# Computed binding of a 70-residue minibinder to a Gammaproteobacterial metal-dependent hydrolase

The target is a metal-dependent hydrolase from Gammaproteobacteria; the sequence shown may be one domain of it. The binder is a 70-residue minibinder. Every structure and outcome here is computed; none is an assay result.

Target sequence: MNAPAFAIEPVRRNFKFPLKKSKITHWNGAGRNFTNFLNALSVFFPEGERFFIDSVRNYRDQITAPQLKRDVSAFIGQEAFHSREHVEYNNALAEAGFPVEAYEKVVAILLDNIKERTPKAFQLSITVALEHITAILANGVLETPEAMEGSDEGYVALWHWHALEETEHKAVAFDVFNQVVGGGLGSYLLRTGAFTFANAVFWPAVAAVYLDILRRDKQLSNLKGWRATYDNMWGKNGILKLIIPDWLDYYKPGFHPWDHDNRHLLKRVEEIIAVVGAPKTKATKKTTKKVSKKSQPQEDNV

Starting binder sequence: MFFFFFNPDSIFEIFKDIFDILSGLGSGYPFNRPHDPQDLVDFFFSDRDFKEFKEFYGDSEEDFIDEFLD

A model of the two together, with the target as the first chain:
């Protein structure tokens, strides 16, 4: 319930990740089974992030705190840049022969039915729930370097960048929920009920897409691949094992995402820059783009 | 509470569409996959988003779209 004593303002970072498309099924050092688990998650992001934005947008006029208005605007920008890069990621998966459009349609069916059939407060509660799930997974990925050992550095940089920004904005939708829905017993039951619903619907959907990817990649019988994947998920320092306490914390009546202070992870933007270069800045972008636009006729071509 | 939002006929329709898609039978469900960054501009942003980008971060709509598409 408590806003943090420290200031966290989301920062939009325009990175480009020129991924080696030929590695799409096996870029992770643990092999194809774990790689394709991450690929299955990527499929959910464009539709999911659109849903997040729409659910917050329903309440835009009711957001009164000036800093929260700025944070929502930055959140929308961050999610759009994530989706841009994950669409390219998902295009690489489609080019490798996987029916990505069918998978994305499954995600759209689930989210569109929630959007069409449920109240706006429940839709926002779903966003808050899914943002918590993505934030705790992001923390697990960033704090478990062995899960990325031996992986292609471009793919690692993309996943770390996305995880860093999920950490950075993990409280934005939650703070919107608290401001526009409130913090009483009814609000608690709404957000925890939505969290239970989101876990019951979206984990099976991820599993269905994941297993179909593995079937088409001919990895369903790969026992070594399954063992490596199990070790990364549930082993001694497995990502899914490590997130269980944070997952349970969501049910605490006084829960707030910054109760887990993982701000130290935000410094890792330097690792991303080391791989793909600095993000474009307003000063750099302005100087380059304004000179190009004003002095060159490239935009004259349609 | 959640059954108030999703009656049994609606649940069966949703499940059938998903089953048909994953089984390779296809679905008539309308969905236009965004293929490139320009599709995403239309997919994510409203005029009000661009107004707020200008207000809070000094981004003109043109400059932001150019950055996003770059």
């Amino acid at each position: 319930m408590n806003a943090p004593a420290f200031a966290i303002e989301p920062v939009r970072r325009n990175f480009k990740f020129p991924l080696k498309k030929s590695k799409i099924t096996h870029w992770n050092g643990a092999g194809r089974n774990f790689t394709n688990f991450l690929n299955a998650l990527s499929v959910f992001f464009p539709e999911g992030e659109r849903f997040f934005i729409d659910s917050v947008r329903n309440y835009r006029d009711q957001i009164t705190a000036p800093q929260l208005k700025r944070d929502v605007s930055a959140f929308i920008g961050q999610e759009a840049f994530h989706s841009r890069e994950h669409v390219e990621y998902n295009n690489a998966l489609a080019e490798a022969g996987f029916p990505v459009e069918a998978y994305e349609k499954v995600v759209a069916i689930l989210l569109d039915n929630i959007k069409e059939r449920t109240p706006k407060a429940f839709q926002l509660s779903i966003t808050v729930a899914l943002e918590h799930i993505t934030a705790i997974l992001a923390n697990g990925v960033l704090e478990t370097p062995e899960a990325m050992e031996g992986s292609d550095e471009g793919y690692v940089a993309l996943w770390h960048w996305h995880a860093l920004e999920e950490t950075e904005h993990k409280a934005v939708a939650f703070d919107v929920f608290n401001q526009v829905v409130g913090g009483g017993l009814g609000s608690y039951l709404l957000r925890t009920g939505a969290f239970t619903f989101a876990n019951a619907v979206f984990w099976p959907a991820v599993a269905a897409v994941y297993l179909d990817i593995l079937r088409r990649d001919k990895q369903l019988s790969n026992l070594k691949g399954w063992r490596a994947t199990y070790d990364n998920m549930w082993g001694k320092n497995g990502i899914l094992k490590l997130i269980i306490p944070d997952w349970l914390d969501y049910y605490k009546p006084g829960f707030h995402p910054w109760d887990h202070d993982n701000r130290h992870l935000l410094k890792r933007v330097e690792e991303i820059i080391a791989v793909v270069g600095a993000p474009k800045t307003k000063a750099t972008k302005k100087t380059t783009k304004k000179v190009s636009k004003k002095s060159q006729p490239q935009e004259d071509n349609v | 509470m959640f059954f108030f939002f999703f009656n049994p006929d609606s649940i069966f329709e949703i499940f059938k569409d998903i089953f048909d898609i994953l089984s390779g039978l296809g679905s008539g469900y309308p969905f236009n996959r965004p293929h490139d960054p320009q599709d995403l501009v239309d997919f994510f942003f409203s005029d009000r988003d661009f107004k707020e980008f200008k207000e809070f971060y000094g981004d003109s709509e043109e400059d932001f779209i150019d950055e996003f598409l770059d």

The site is a largely helical surface of the target with a lysine-rich loop segment at its edge. Nonpolar residues (Ile53, Ile76, Ala80, Val87, Val106, Ile109, Phe122, Phe197) lie among basic ones (Arg50, Arg57, Arg60, Arg70) and an acidic group (Glu47, Glu101, Glu104). The loop segment runs from Lys280 to Lys289.

1. Candidate 1 places p.Phe31Gln, p.Phe45Ala, p.Phe56Ile and p.Asp66Glu in the starting design. Phe31 packs against the target's Glu47, Glu101, Glu104, Lys105 and Ala108; Phe45 against Ile76 and Ala80; Phe56 against Lys69, Arg70 and Ser73. The backbones of Phe56 and Asp66 hydrogen-bond to Arg70 and Lys285. Introducing the four mutations is predicted to lower binding severely, so the start remains the current lead. No dependable bound arrangement emerges, so new contacts cannot be read. Losing three aromatic side chains together may be the reason, but none can be singled out.

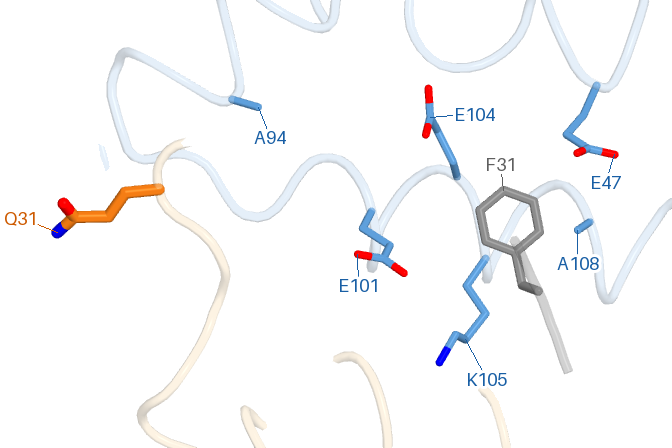
p.Phe31Gln laid onto the earlier design's pose, near target Glu47, Glu101, Glu104 and Lys105; the old side chain is gray, the new one orange and the target's residues blue. Throughout, dashed lines are the polar contacts of just the one model drawn; the text counts only contacts that most of the models share.

2. Candidate 2 carries p.Leu40Ser and p.Glu52His. Leu40, in helix 2, packs on target Arg84 and Val87; Glu52, in helix 3, packs on Arg60 and forms a salt bridge with it. Carrying both mutations, the modelled complex appears less stable than the current lead, which stands. Ser40 has no steady target contact, while His52 keeps Arg60 through packing and a hydrogen bond. A small polar side chain probably suits the surface around Val87 poorly, although the share of each mutation is unresolved.

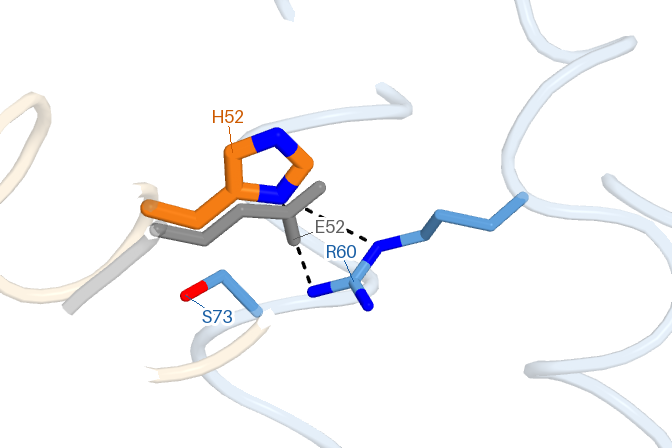
p.Glu52His with target Arg60 and Ser73.

3. Candidate 3 returns to the same two regions with p.Phe31Tyr and p.Glu52Asp. Phe31 packs among target Glu47, Glu101, Glu104, Lys105 and Ala108, and Glu52 pairs with Arg60. Following these mutations, the target is predicted to be bound better than by the current lead, and both are carried forward. Tyr31 keeps most of the packing and adds a hydrogen bond to Glu47; Asp52 keeps the salt bridge. Tyrosine plausibly helps by retaining an aromatic ring while offering a polar group to Glu47, but the pair is not separated.

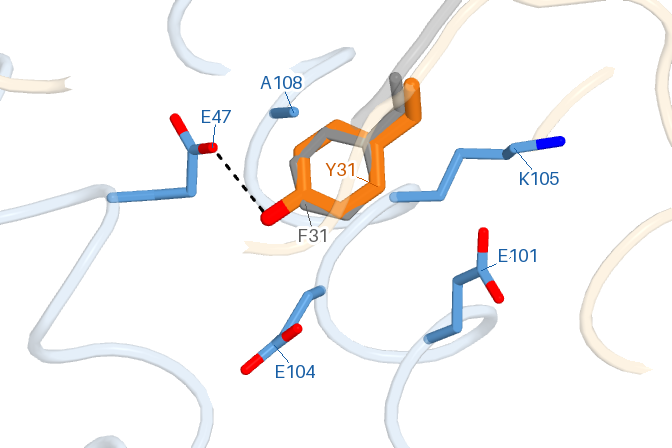
p.Phe31Tyr with target Glu47, Glu101, Glu104, Lys105 and Ala108.

4. Candidate 4 combines p.Phe43Ile, p.Tyr57Phe, p.Glu62Gln and p.Glu67Ala. Phe43 packs on target Pro46, Glu47 and Arg50, with a backbone hydrogen bond to Arg50. Tyr57 hydrogen-bonds to Arg57 and packs on Ile76. Glu62 and Glu67 form salt bridges with Lys286 and Arg12. Introducing the set is predicted to raise binding, and all four are carried forward. Ile43 keeps only Arg50, but Phe57 now packs on Arg12, Arg70, Ser73 and Ala74. Gln62 hydrogen-bonds to the backbone of Thr287, and Ala67 packs on Lys282. The wider packing of Phe57 may offset the lost salt bridges.

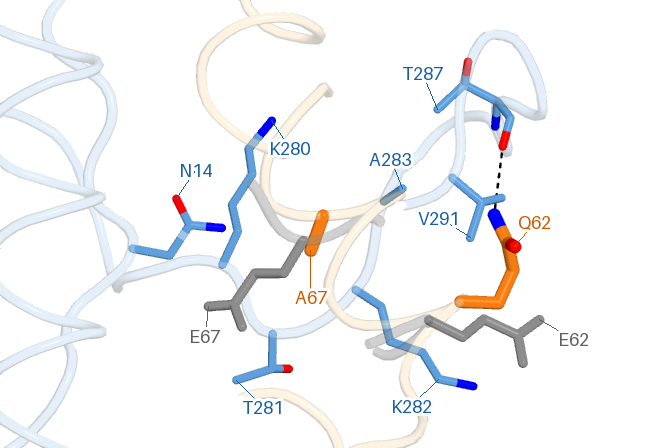
p.Glu67Ala and p.Glu62Gln with target Asn14, Lys280, Lys282 and Thr287.

5. Candidate 5 tests p.Tyr29His and p.Ile43Leu. Tyr29 packs on target Ala108, Ile109 and Asp112 and hydrogen-bonds to Asp112; Ile43 packs on Arg50. Carrying both, the complex is computed to be about as stable as the current lead, which is kept. His29 retains Ile109 and Asp112 and adds a backbone hydrogen bond to Lys105; Leu43 still packs on Arg50. The likely reason is that both replacements keep their main partners, even though Tyr31 loses its hydrogen bond to Glu47.

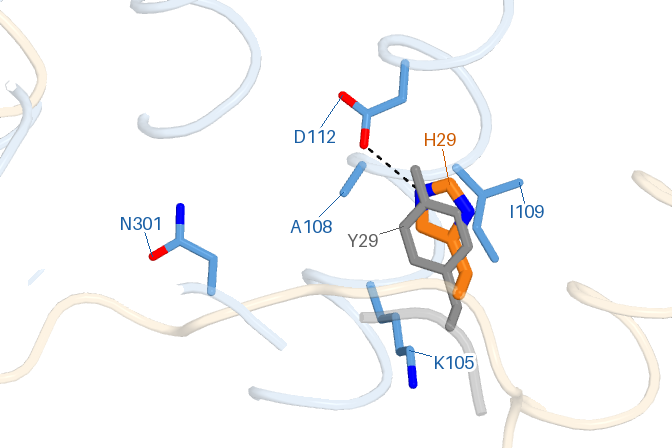
p.Tyr29His with target Lys105, Ala108, Ile109 and Asp112.

6. Candidate 6 brings together p.Pro30Ser, p.Phe44Trp, p.Phe53Asn and p.Asp70Trp. Pro30 has no steady contact, and Phe53 only grazes the target. Phe44 packs on target Arg50, Ile53, Ala80 and Ser83. Asp70 forms a salt bridge with Lys280, hydrogen-bonds to Thr284 and packs on Ala283. Following these mutations, the target is predicted to be bound far worse than by the current lead, which stands. The pose shifts: Trp44 loses Ile53 and Ala80, Asn53 hydrogen-bonds to Arg12, and Trp70 packs on Asn14, Phe15, Lys16 and Lys280. Removing a negative charge from beside lysines may contribute, but the four effects are entangled.

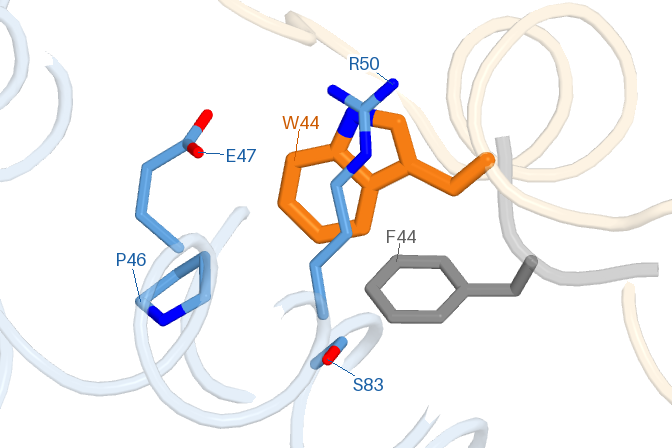
p.Phe44Trp, with the old binder laid onto the new pose, near target Pro46, Glu47, Arg50 and Ser83.

7. Candidate 7 changes helix 2 through p.Gln38Leu and p.Asp42Glu. Gln38 packs on target Lys290; Asp42 lightly meets Val291 and Ser292. Introducing the pair is predicted to lower binding greatly, and the current lead remains. Leu38 merely grazes Lys290, and Glu42 stays at the margin. Further away, Phe56 gives up Lys69, Arg70 and Ser73 for Arg12. The small local changes do not account for so large a drop; the disturbance at Phe56 may be involved.

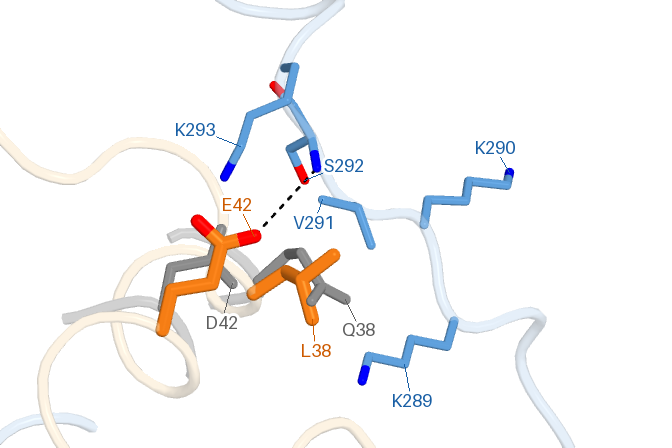
p.Asp42Glu and p.Gln38Leu with target Lys289, Lys290, Val291, Ser292 and Lys293.

8. Candidate 8 carries p.Arg33Trp and p.Ile43Asp. Arg33 hydrogen-bonds to target Asn91, packs on Glu101 and Glu104 and forms a salt bridge with Glu104; Ile43 packs on Arg50. Carrying both, the complex is predicted to be roughly as stable as the current lead, which is unchanged. Trp33 packs on Pro46, Glu47, Arg50 and Glu104, while Asp43 forms a salt bridge with Arg50. That new charge pair may compensate for the one lost at position 33.

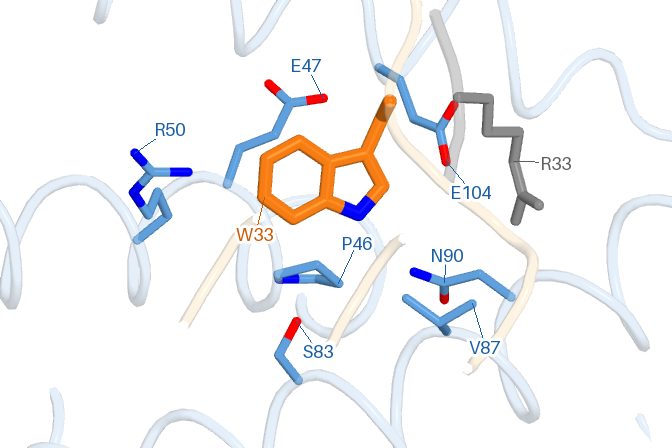
p.Arg33Trp with target Pro46, Glu47, Arg50, Asn91's neighbor Asn90, and Glu104.

9. Candidate 9 introduces p.Tyr31Thr and p.Ile65Lys. Tyr31 hydrogen-bonds to target Glu47 and packs on Glu47, Glu101, Glu104, Lys105 and Ala108; Ile65 has no steady contact. Following these mutations, the target is predicted to be bound much worse than by the current lead, which is retained. Thr31 keeps Glu101, Glu104 and Lys105 but loses Glu47 and Ala108, and Lys65 gains no partner. The smaller, non-aromatic side chain probably covers this area less well, though an effect of Lys65 cannot be excluded.

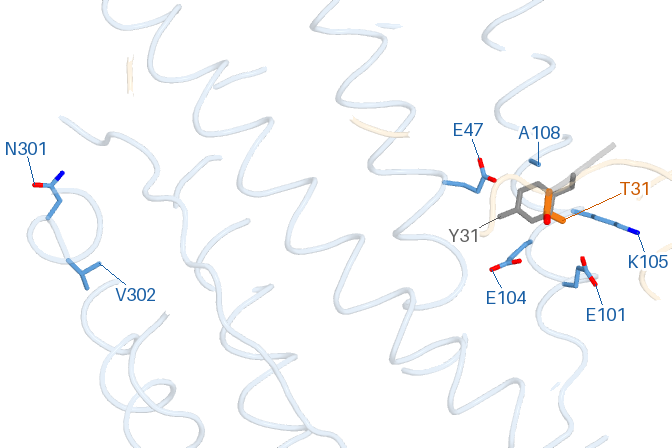
p.Tyr31Thr with target Glu47, Glu101, Glu104, Lys105 and Ala108.

10. Candidate 10 pairs p.Phe45Met with p.Phe50Trp. Phe45 packs on target Ile76 and Ala80; Phe50 has no steady contact. Introducing both is predicted to lower binding, and the current lead stands. The pose shifts, Met45 only grazes Val291, and Trp50 packs on Ile53. Phe44 also loses its backbone hydrogen bond to Arg57. Losing the nonpolar contact at Ile76 and Ala80 may outweigh the gain at Ile53.

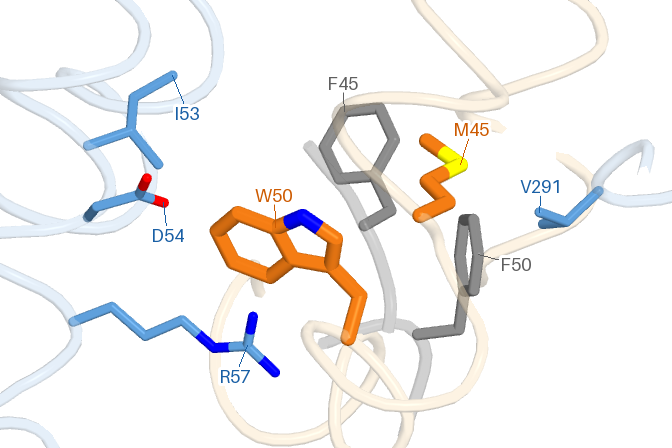
p.Phe45Met and p.Phe50Trp, with the old binder laid onto the new pose, near target Ile53, Asp54, Arg57 and Val291.

11. Candidate 11 holds p.Pro34Tyr and p.Asp42Gln. Pro34 lightly meets target Val87, and Asp42 does the same with Val291 and Ser292. Carrying both, the complex is computed to be far less stable than the current lead, which is kept. Tyr34 packs on Pro46, Glu47 and Val87, whereas Gln42 has no steady contact. Elsewhere, Tyr31 loses Glu101 and Phe56 loses Lys69. The contacts do not explain the size of the fall.

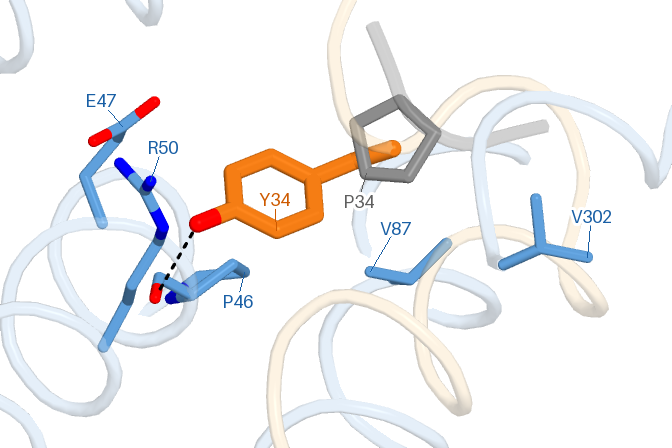
p.Pro34Tyr with target Pro46, Glu47, Arg50 and Val87.

12. Candidate 12 combines p.Ser10Gln and p.Leu40Ile. Ser10, in helix 1, hydrogen-bonds to target Arg117; Leu40 packs on Arg84 and Val87. Following these mutations, the target is predicted to be bound better than by the current lead, and both are carried forward. Gln10 packs on Arg117, and Ile40 packs on Ala80, Ser83 and Val87. Pro37 now packs on Arg84, and His35 gains a backbone hydrogen bond to Asn91. Ile40's added nonpolar contact with Ala80 may help, but Gln10 may share the credit.

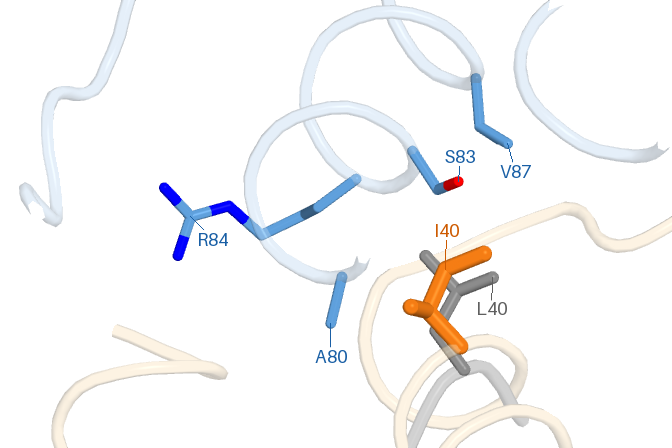
p.Leu40Ile with target Ala80, Ser83, Arg84 and Val87.

13. Candidate 13 joins p.Met1Phe to p.Tyr29His. Met1 packs on target Gly193; Tyr29 packs on Ile109 and Asp112 and hydrogen-bonds to Asp112. Introducing both is predicted to lower binding, and the current lead remains. Phe1 still packs on Gly193, while His29 keeps its partners and adds a backbone hydrogen bond to Lys105. Tyr31 exchanges its hydrogen bond to Glu47 for one to Glu104. These contacts give no clear reason, and p.Tyr29His is near neutral in candidate 5.

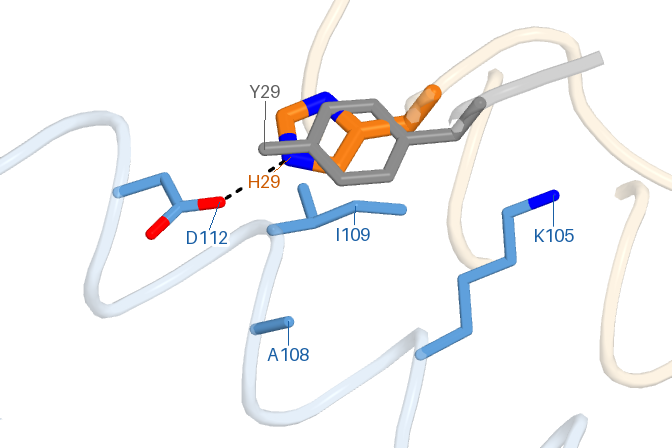
p.Tyr29His with target Lys105, Ala108, Ile109 and Asp112.

14. Candidate 14 carries p.Phe2Ile and p.Arg33Tyr. Phe2 packs on target Phe197; Arg33 hydrogen-bonds to Asn91 and forms a salt bridge with Glu104. Carrying both, the complex is predicted to be less stable than the current lead, which stands. Ile2 has no steady contact. Tyr33 packs on Pro46, Glu47 and Val87 and hydrogen-bonds to Ser83. Losing the positive charge beside Glu104 may matter here; in candidate 8, a new salt bridge accompanies the same loss.

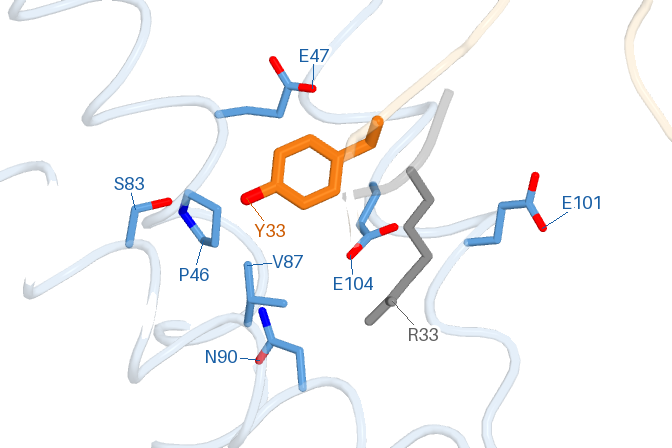
p.Arg33Tyr with target Pro46, Glu47, Ser83, Val87 and Glu104.

15. Candidate 15 has p.His35Asn, p.Asp52Ile, p.Phe68Asp and p.Leu69Ser. His35 makes a backbone hydrogen bond to target Asn91. Asp52 and Leu69 make only light contacts. Phe68, in helix 4, packs on Ala80, Phe81 and Arg84. Following these mutations, the target is predicted to be bound far worse than by the current lead, which is retained. The pose shifts: Asp68 forms a salt bridge with Lys16, Ile52 packs on Arg60, Asn35 only grazes Asn91, and Ser69 has no steady contact. Replacing a large aromatic with a charged group at Ala80 and Phe81 is a plausible cause, not an isolated one.

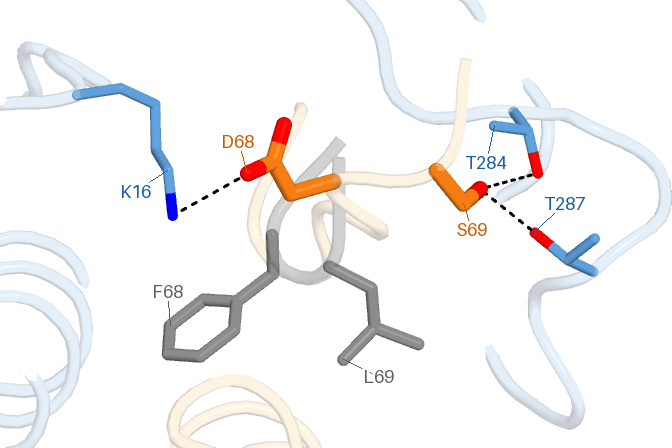
p.Phe68Asp and p.Leu69Ser, with the old binder laid onto the new pose, near target Lys16, Thr284 and Thr287.

16. Candidate 16 gathers p.Phe2Ile, p.Phe56Asp, p.Asp63Glu and p.Asp70Asn. Phe2 packs on target Phe197, Phe56 on Lys69, Arg70 and Ser73, and Asp63 grazes Lys282. Asp70 forms a salt bridge with Lys280 and hydrogen-bonds to Thr284. Introducing the set is predicted to lower binding, and the current lead is unchanged. Ile2 still packs on Phe197 and Glu63 still grazes Lys282, but Asp56 only grazes Ser73. Asn70 reaches Lys16 and Lys280 through backbone hydrogen bonds alone. The lost packing at position 56 may contribute, alongside the lost charge at position 70.

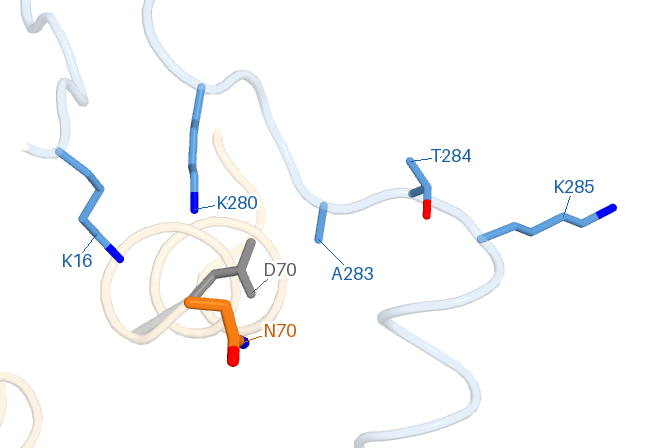
p.Asp70Asn with target Lys16, Lys280, Ala283 and Thr284.

17. Candidate 17 adds p.Ser46Thr and p.Ala67Asp. Ser46 grazes target Arg57 and Arg60; Ala67 packs on Lys282 and makes a backbone hydrogen bond to Asn14. Carrying both, the complex is predicted to be about as stable as the current lead, which is kept. Thr46 packs on Arg57, and Asp67 keeps both contacts of Ala67. Asp70 loses its packing on Ala283. Small gains and losses may simply balance.

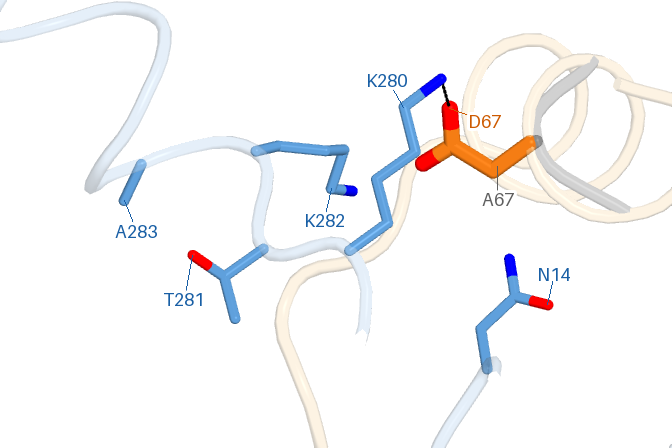
p.Ala67Asp with target Asn14, Lys280, Lys282 and Ala283.

The overall best is candidate 12, predicted to bind far better than the start. It carries p.Ser10Gln, p.Phe31Tyr, p.Leu40Ile, p.Phe43Ile, p.Glu52Asp, p.Tyr57Phe, p.Glu62Gln and p.Glu67Ala.

Final binder sequence: MFFFFFNPDQIFEIFKDIFDILSGLGSGYPYNRPHDPQDIVDIFFSDRDFKDFKEFFGDSEQDFIDAFLD

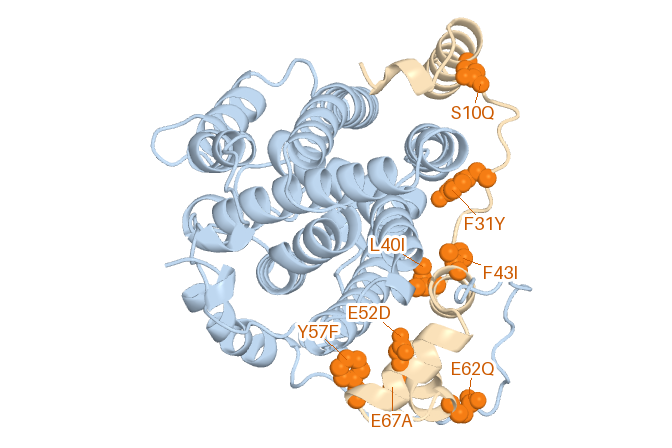
The whole final complex, with the target pale blue, the binder pale orange and the side chains that differ from the start shown as orange spheres.

**What this target wants from a binder**

The predictions favor aromatic side chains over the target's helical surface: Phe44 and Phe45 near Ile76 and Ala80, Phe56 and Phe57 near Arg70 and Ser73, and Phe68 near Ala80 and Phe81. Replacements at 44, 45, 56 and 68 appear only in weaker candidates, always with other mutations. At position 31, tyrosine is favored beside Glu47 and Lys105, while glutamine and threonine appear in much weaker sets. At position 40, a branched nonpolar residue suits Ala80 and Val87 better than serine does.

Charge should complement the target. Asp49 and Asp52 suit its arginines, Asp70 suits Lys280, and Arg33 suits Glu104, although Trp33 is tolerated alongside Asp43. Position 43 is permissive, accepting isoleucine, leucine or aspartate at Arg50, and position 67 accepts alanine or aspartate. Histidine at position 29 gives mixed results.

The predictions advise against trading buried aromatics for small or charged groups, and against removing the acid at position 70. Changes at position 42 also deserve caution, since both sets containing one fall sharply without a clear cause. Because every candidate combines mutations, these lessons are tendencies, not isolated effects.